# Reading a minibinder interface on SKP1-like protein 4

Target, SKP1-like protein 4 from Lolium rigidum: MVTSSKTVMLRSSDGEELVVQAETMAAASMLIRDMLEDDGAGAGVIPLPKVTGRILARVVDYCTCHYAAGHAVVNPDLERFDADFVGGMDHDTLMSLILAANYLDVQGLLGLACKTVADRTSRRKTPEKQVS

Starting design, a 94-residue minibinder: NEELSDEEDEELVENLIPILEFLMEEDINPDNPKKQFEVLFVIVKKLKKYGDKEVAKIAIKAIKEFIERFEPEDEAFKKLFIKKLDNLLEELDQ

A model of the two together, with the target as the first chain:
Amino acid sequence: MVTSSKTVMLRSSDGEELVVQAETMAAASMLIRDMLEDDGAGAGVIPLPKVTGRILARVVDYCTCHYAAGHAVVNPDLERFDADFVGGMDHDTLMSLILAANYLDVQGLLGLACKTVADRTSRRKTPEKQVS
Amino acid sequence: NEELSDEEDEELVENLIPILEFLMEEDINPDNPKKQFEVLFVIVKKLKKYGDKEVAKIAIKAIKEFIERFEPEDEAFKKLFIKKLDNLLEELDQ
């Protein structure tokens, strides 16, 4: 059995470069999906001028975990992953994630970041929790 | 049965108002006011696109009142941000 994977290089606003699997990013980011489908990344590098390398690395981690969960034989605990993913983030990082998820059109991440901010207000302090 | 993008859009919209209220209840972040206002702008654009048109107008007007209390070192940024909000209001009135 022959498997192949295609990689793409993402370049952040501060010049950091990350090599990622194209399939992983295209599944999560509509912006990256559209660029890859239109052969728009002809130079093999996708510049992302609105996202710093630090934040981009977090976005890639999110996309990778969620992509792997969709292909796992055993359902991983995405609820726990998402909670751990945002649980230690400060306010500034959450704001940066909202901006990055909006720019990259990563709907799942945008929703997670927005829910996290909303849950931290007094009006949203009762997130759904599983006691059992 | 939760694969529809319409359902994801509805959940997102439900979280937008609490975020706006949260961001406008605290003092403007003196270390990074531009990021705070950029997030407010993203939120109101999503509310305009996916939410109720009248709610979006109310939110934009509330943000304008909020930013008017801010005394920035970068006055040009404040003027530009207010102009962007006014453009959104004009779009909603068409």

The site is a helical surface of the target, with nonpolar Met95, Ile98, Leu99, Leu110, Cys114, Val117 and Ala118 among polar neighbours. The binder's first helix lies mainly along target residues 110 to 121, and its second along residues 92 to 102. All structures here are computed, and every binding outcome is judged from those models rather than measured.

The starting design is the first lead, and each mutant is made from and compared with the current lead.

## Mutant 1

What does N15W/P18Q/I19V/V42Y do?

Prediction: It is a far poorer predicted binder and cannot be placed reliably. All four binder positions originally touch the target, at Cys114, Lys115, Val117, Ala118 and Asn102. The large rings may crowd this surface, but no edit is isolated.

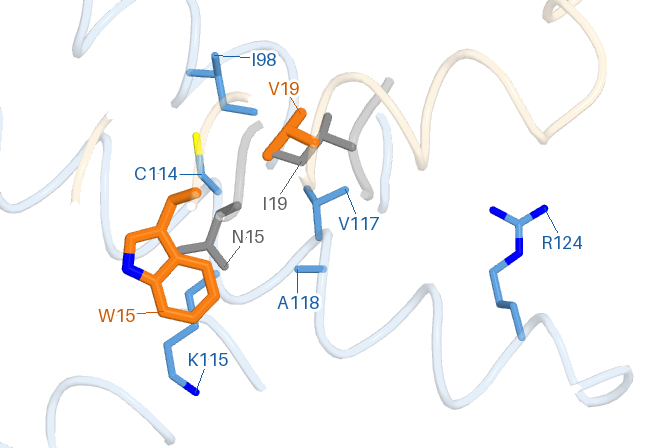
N15W and I19V near target Cys114, Lys115, Val117 and Ala118, with old side chains gray, new ones orange and target residues blue. The close-ups each come from a single predicted structure, whose polar contacts are dashed; the text follows the consensus of the predictions, so the two can differ.

## Mutant 2

How does I19G/K35Y/V39Y/K46Y fare?

Prediction: It underperforms badly in silico, with no dependable binding geometry. Glycine removes the side chain covering target Cys114 and Val117. Tyrosines replace a salt bridge to target Asp92, a compact contact with Met95, Ile98 and Leu99, and a hydrogen bond to Asn102. Any of these could matter.

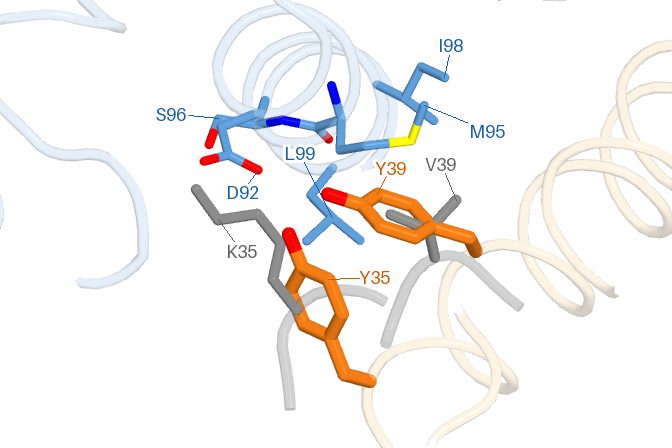
V39Y and K35Y beside target Asp92, Met95, Ser96, Ile98 and Leu99.

## Mutant 3

What follows from K46R, in the second helix?

Prediction: The mutant is a poorer predicted binder. Binder Lys46 hydrogen-bonds to target Asn102, whereas arginine forms a salt bridge with Asp105 and touches Leu110. Meanwhile, binder Leu12 loses target Leu110 and binder Phe22 loses Val117, so the new charge pair may come at the cost of packing.

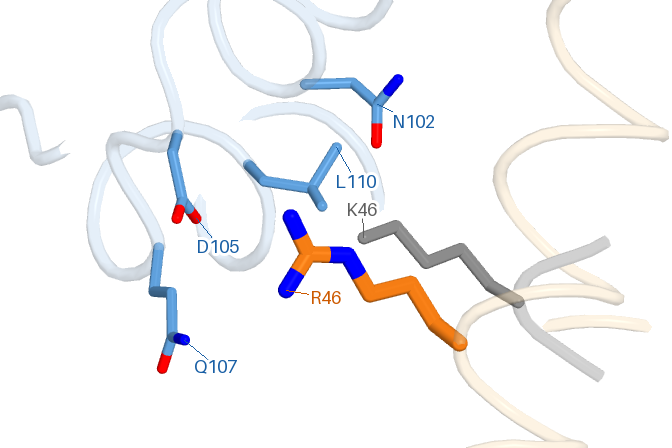
K46R with target Asn102, Asp105, Gln107 and Leu110.

## Mutant 4

How does E21D/F22L/E25D/K35Q compare?

Prediction: It outperforms the current lead in silico and replaces it. Binder positions 21 and 25 make no lasting contact before or after. Leu22 only grazes target His91, Val117 and Thr121, where phenylalanine rested. Gln35 gives up the salt bridge to target Asp92 but keeps the Met95 contact and Ser96 hydrogen bond. Binder Leu12 also loses target Leu110, and Val39 loses Ile98. These losses do not explain the gain, and no single edit can be credited.

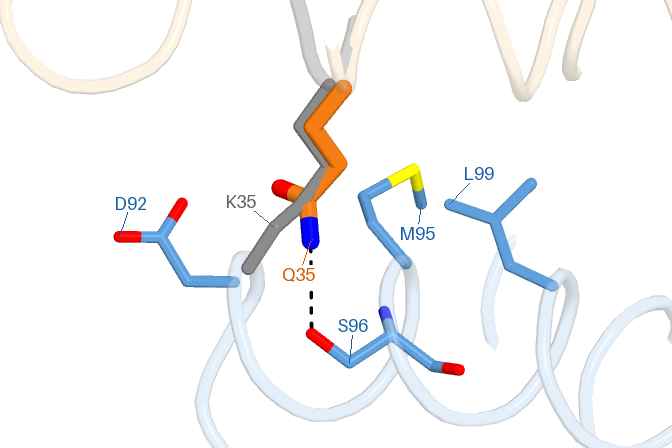
K35Q with target Asp92, Met95, Ser96 and Leu99.

## Mutant 5

What does K46R do in this background?

Prediction: It underperforms in silico. Binder Lys46 now lies against target Leu110, and arginine keeps that contact while adding a hydrogen bond to Asn102. The contacts offer no clear cause, though in both backgrounds the bulkier tip may fit less well.

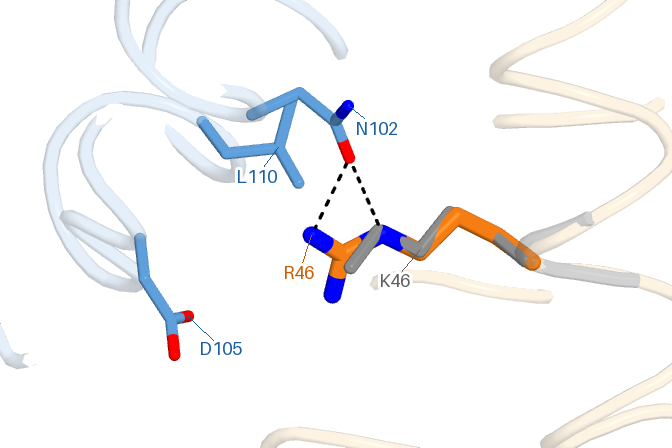
K46R near target Asn102, Asp105 and Leu110.

## Mutant 6

What is the effect of Y50R, further along the second helix?

Prediction: A much poorer predicted binder results. Binder Tyr50 just brushes target Gln107, arginine finds no stable partner, and binder Lys46 loses target Leu110. The ring may support nearby side chains in a way a flexible, charged one cannot.

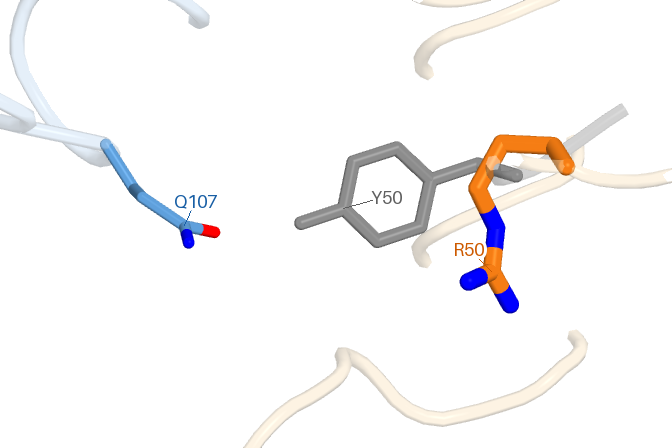
Y50R beside target Gln107.

## Mutant 7

Where does L12E/E26M/N29D/Y50F rank?

Prediction: It underperforms severely in silico, and its position on the target is uncertain. Binder residues 26, 29 and 50 have only marginal contacts in the current lead, while Leu12 sits against target Cys114. A charge on that nonpolar patch is a plausible but unproven cause.

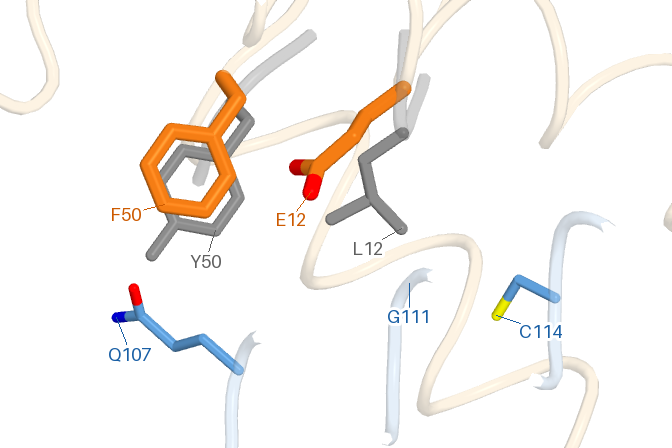
L12E and Y50F with target Gln107, Gly111 and Cys114.

## Mutant 8

What happens with E2N, near the binder's N-terminus?

Prediction: Predicted binding is about the same, and the current lead stays. Neither side chain at this loop position holds a target contact, which probably makes the charge dispensable.

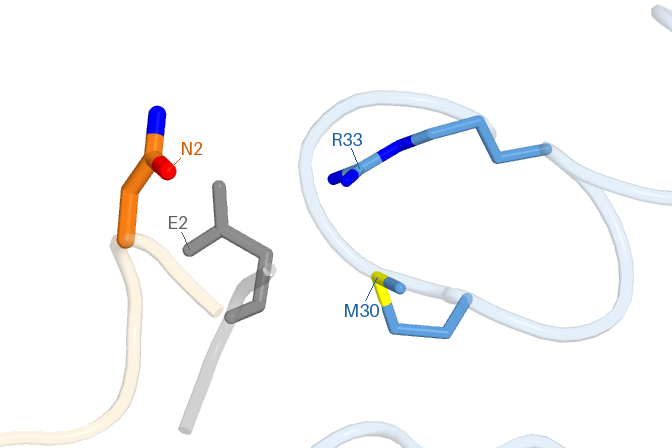
E2N with target Met30 and Arg33.

## Mutant 9

How does L4M/L22Q/E26D/Q35Y perform?

Prediction: This is a far poorer predicted binder. Binder position 4 loses target Gln107, and position 26 its faint touch on His91. Binder Gln22 gains a hydrogen bond to target Thr121, while Tyr35 meets Met95 and Leu99 but drops the Ser96 hydrogen bond. The losses may outweigh the gains, though the edits cannot be separated.

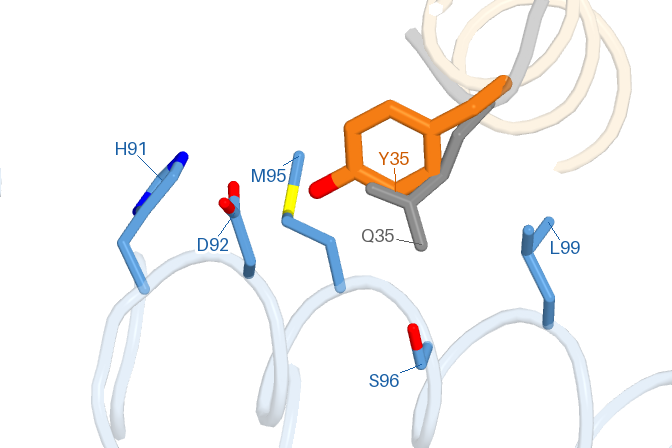
Q35Y among target His91, Asp92, Met95, Ser96 and Leu99.

## Mutant 10

What about Q36Y, in the second helix?

Prediction: It underperforms by a wide margin in silico. Neither residue keeps hold of the target. Binder Val39 regains target Ile98, but binder Leu12 and Asn15 both leave Cys114, suggesting that the ring disturbs the helices' seating indirectly.

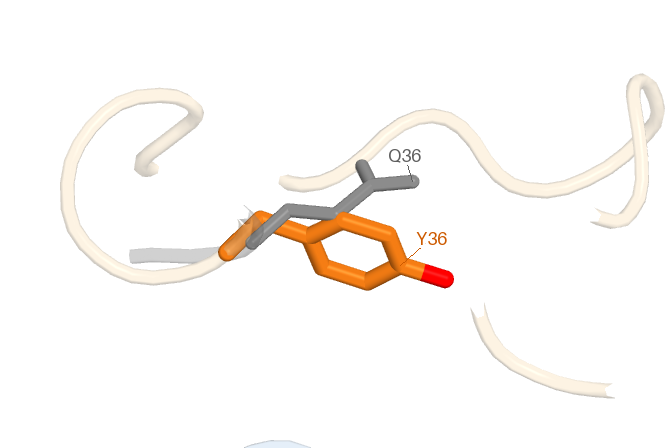
Q36Y, with no target residue close enough to be drawn.

## Mutant 11

What comes of L4Y/L16G/Q35E/V39M?

Prediction: It is a much poorer predicted binder, lacking a trustworthy bound model. The replaced binder residues touch target Gln107, Cys114 (faintly), Met95, Ser96 and Leu99. Glycine may weaken the first helix, and Glu35 may repel target Asp92, but neither idea is tested alone.

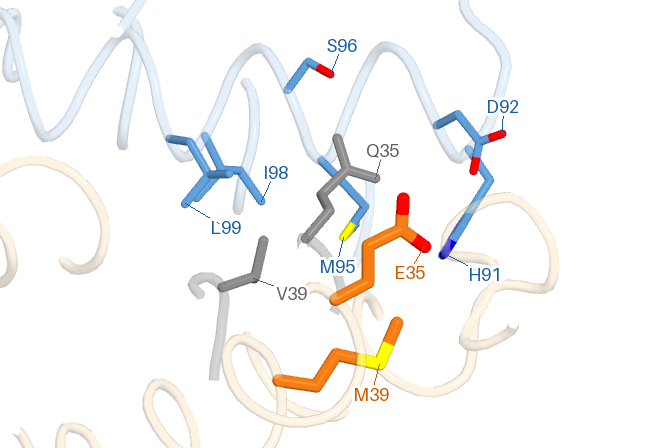
V39M and Q35E, laid onto the earlier design's pose, near target Asp92, Met95, Ser96, Ile98 and Leu99.

## Mutant 12

How does E2G/I19L/L22Q/Q35Y turn out?

Prediction: In silico, it underperforms heavily. Binder position 2 stays free, Leu19 retains target Cys114 and Val117, and Gln22 meets Thr121. Binder Tyr35 spreads across target Asp92, Met95 and Leu99 and hydrogen-bonds to the backbone of Asp92 and Ser96. However, the binder shifts: its Leu12 and Asn15 lose target Cys114, and its Pro18 loses Ala118. Local gains seem to be paid for along the first helix.

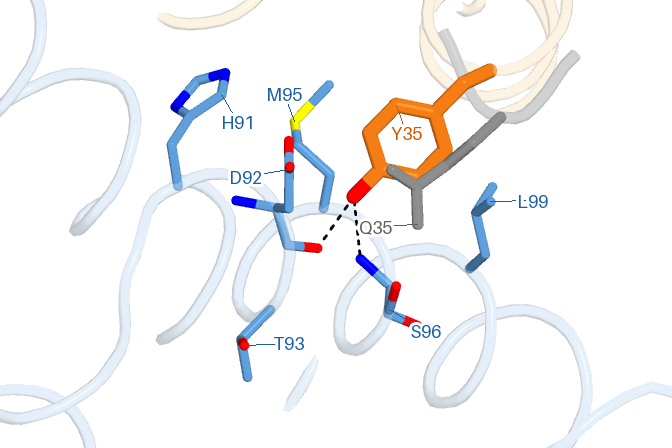
Q35Y beside target Asp92, Thr93, Met95, Ser96 and Leu99.

## Mutant 13

What does L12F, in the first helix, do?

Prediction: It is a better predicted binder and becomes the current lead. Leucine reaches only target Cys114, whereas phenylalanine covers Leu110, Gly111 and Cys114. Glycine's lack of a side chain probably leaves room for the flat, nonpolar ring. Elsewhere, binder Val39 recovers target Ile98, and binder Asn15 loses Cys114.

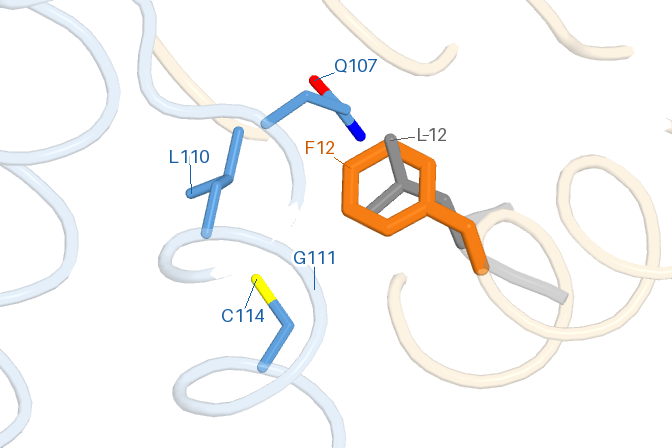
L12F with target Gln107, Leu110, Gly111 and Cys114.

## Mutant 14

How does L22T/Q35N/E38R/V39A measure up?

Prediction: It underperforms the current lead in silico. Binder Thr22 gains a hydrogen bond to target Thr121, and Arg38 keeps Leu99. But Asn35 trades target Met95 and Ser96 for Leu99, and Ala39 scarcely reaches the nonpolar patch valine covers. Binder Asp31 also gains a backbone hydrogen bond to target Asp92, with their negative charges close together. Thinner packing and repulsion may both contribute.

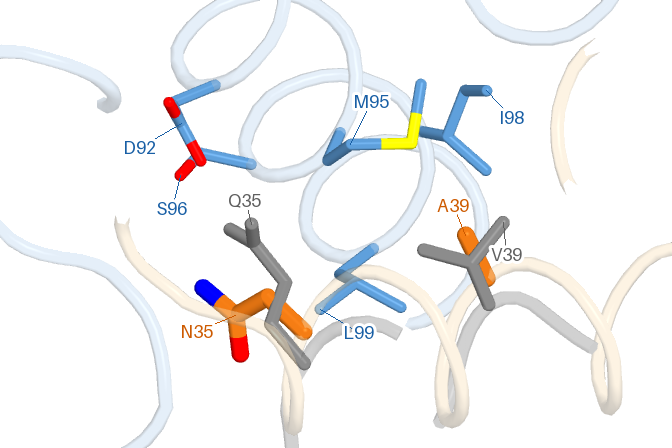
Q35N and V39A facing target Asp92, Met95, Ser96, Ile98 and Leu99.

## Mutant 15

What does Q36Y do alongside binder Phe12?

Prediction: It is a far poorer predicted binder. Unlike the uninvolved glutamine, tyrosine rests against target His91 and hydrogen-bonds to it. That does not explain the drop, but tyrosine is disfavored here with or without a target contact.

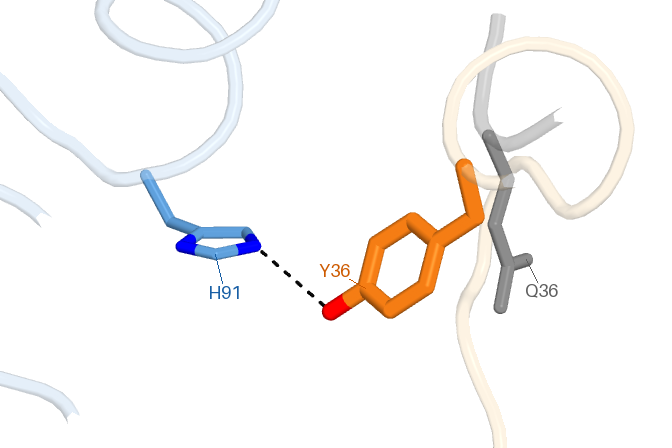
Q36Y next to target His91.

## Mutant 16

How does N15V, in the first helix, fare?

Prediction: The mutant underperforms in silico. Valine keeps asparagine's contacts with target Lys115 and Ala118 and adds Cys114, while binder Pro18 gains Thr121. The added contacts leave this unexplained, though a branched, nonpolar residue may be ill suited to a helix position beside a lysine.

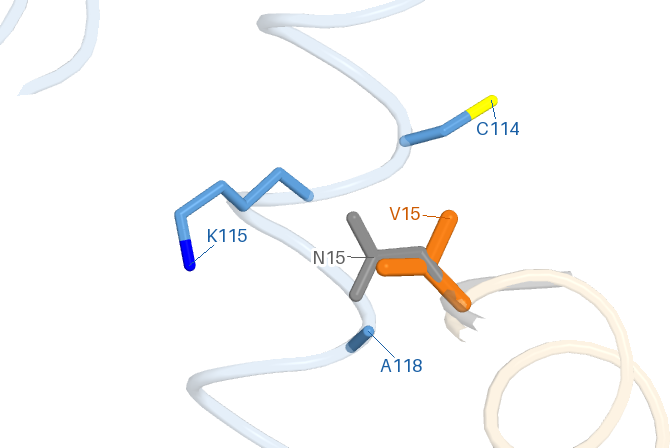
N15V with target Cys114, Lys115 and Ala118.

## Mutant 17

What is the outcome of E11D?

Prediction: It performs about equally in silico, so the current lead stays. Binder Glu11 forms a salt bridge with target Lys115, which the shorter aspartate does not maintain. That pair seems to contribute little.

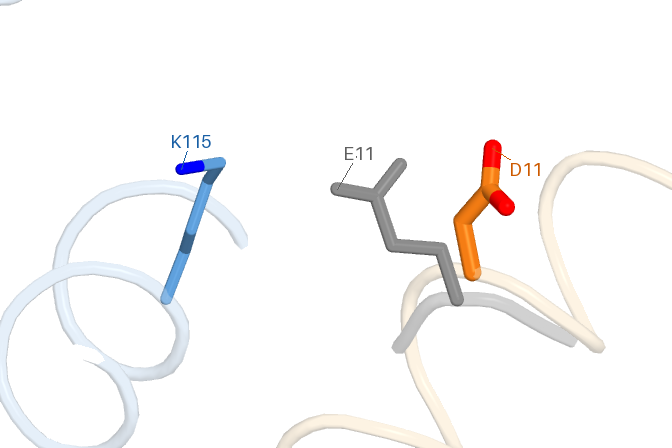
E11D near target Lys115.

## Mutant 18

What does E2N do in this background?

Prediction: It is a comparable predicted binder and is not carried forward. Asparagine skims target Met30, where glutamate has no lasting contact, and binder Pro18 gains target Thr121. Neither appears to matter much.

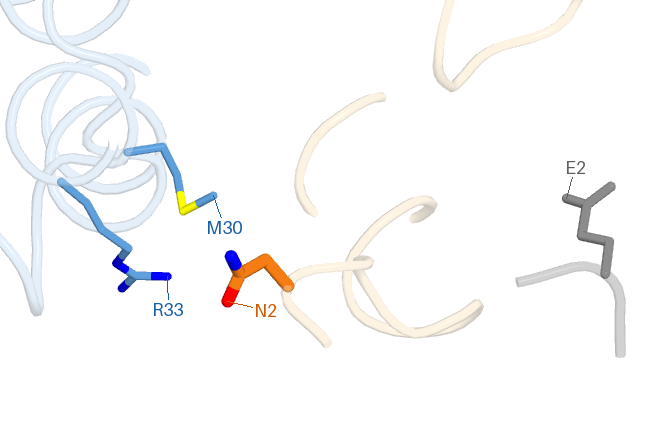
E2N near target Met30 and Arg33, with the old binder laid onto the new pose.

## The final design

Mutant 13 is the best overall, carrying L12F/E21D/F22L/E25D/K35Q. It is a far better predicted binder than the start, with a confidently modelled interface.

Final sequence: NEELSDEEDEEFVENLIPILDLLMDEDINPDNPKQQFEVLFVIVKKLKKYGDKEVAKIAIKAIKEFIERFEPEDEAFKKLFIKKLDNLLEELDQ

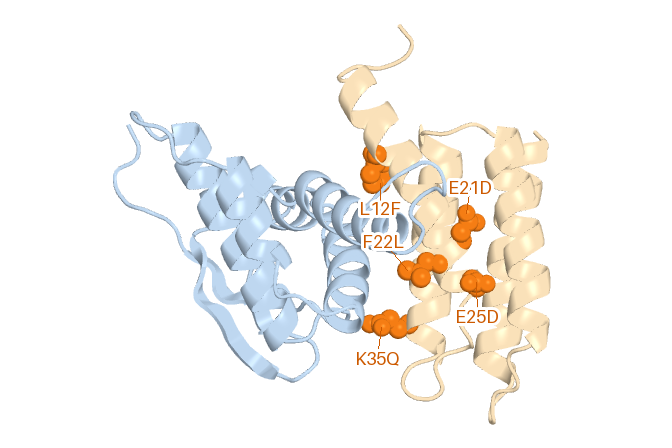
The final complex, with the target pale blue, the binder pale orange and side chains that differ from the start as orange spheres.

## What this target wants

The predictions favor nonpolar coverage of two patches. On the binder's first helix, Phe12 covers target Leu110, Gly111 and Cys114, the only gain traced to a single edit. Binder Ile19 meets target Cys114 and Val117, and Pro18 meets Ala118. On the other patch, binder Val39 fits target Met95, Ile98 and Leu99, with Leu23 and Glu38 alongside.

Around these, the models prefer polar Asn15 to valine and Lys46 to arginine. They also support Gln35 hydrogen-bonded to target Ser96, although that edit is only tested in a group. Binder positions 2 and 11 tolerate the small changes tried.

The predictions argue against tyrosine at binder position 36 and arginine at 50. Less certainly, because the evidence comes from combined edits, they disfavor charge at 12, glycine in the first helix, tyrosine at 35 and resizing Val39. An added hydrogen bond or salt bridge does not by itself improve predicted binding, so each edit should be judged by how both helices sit afterward.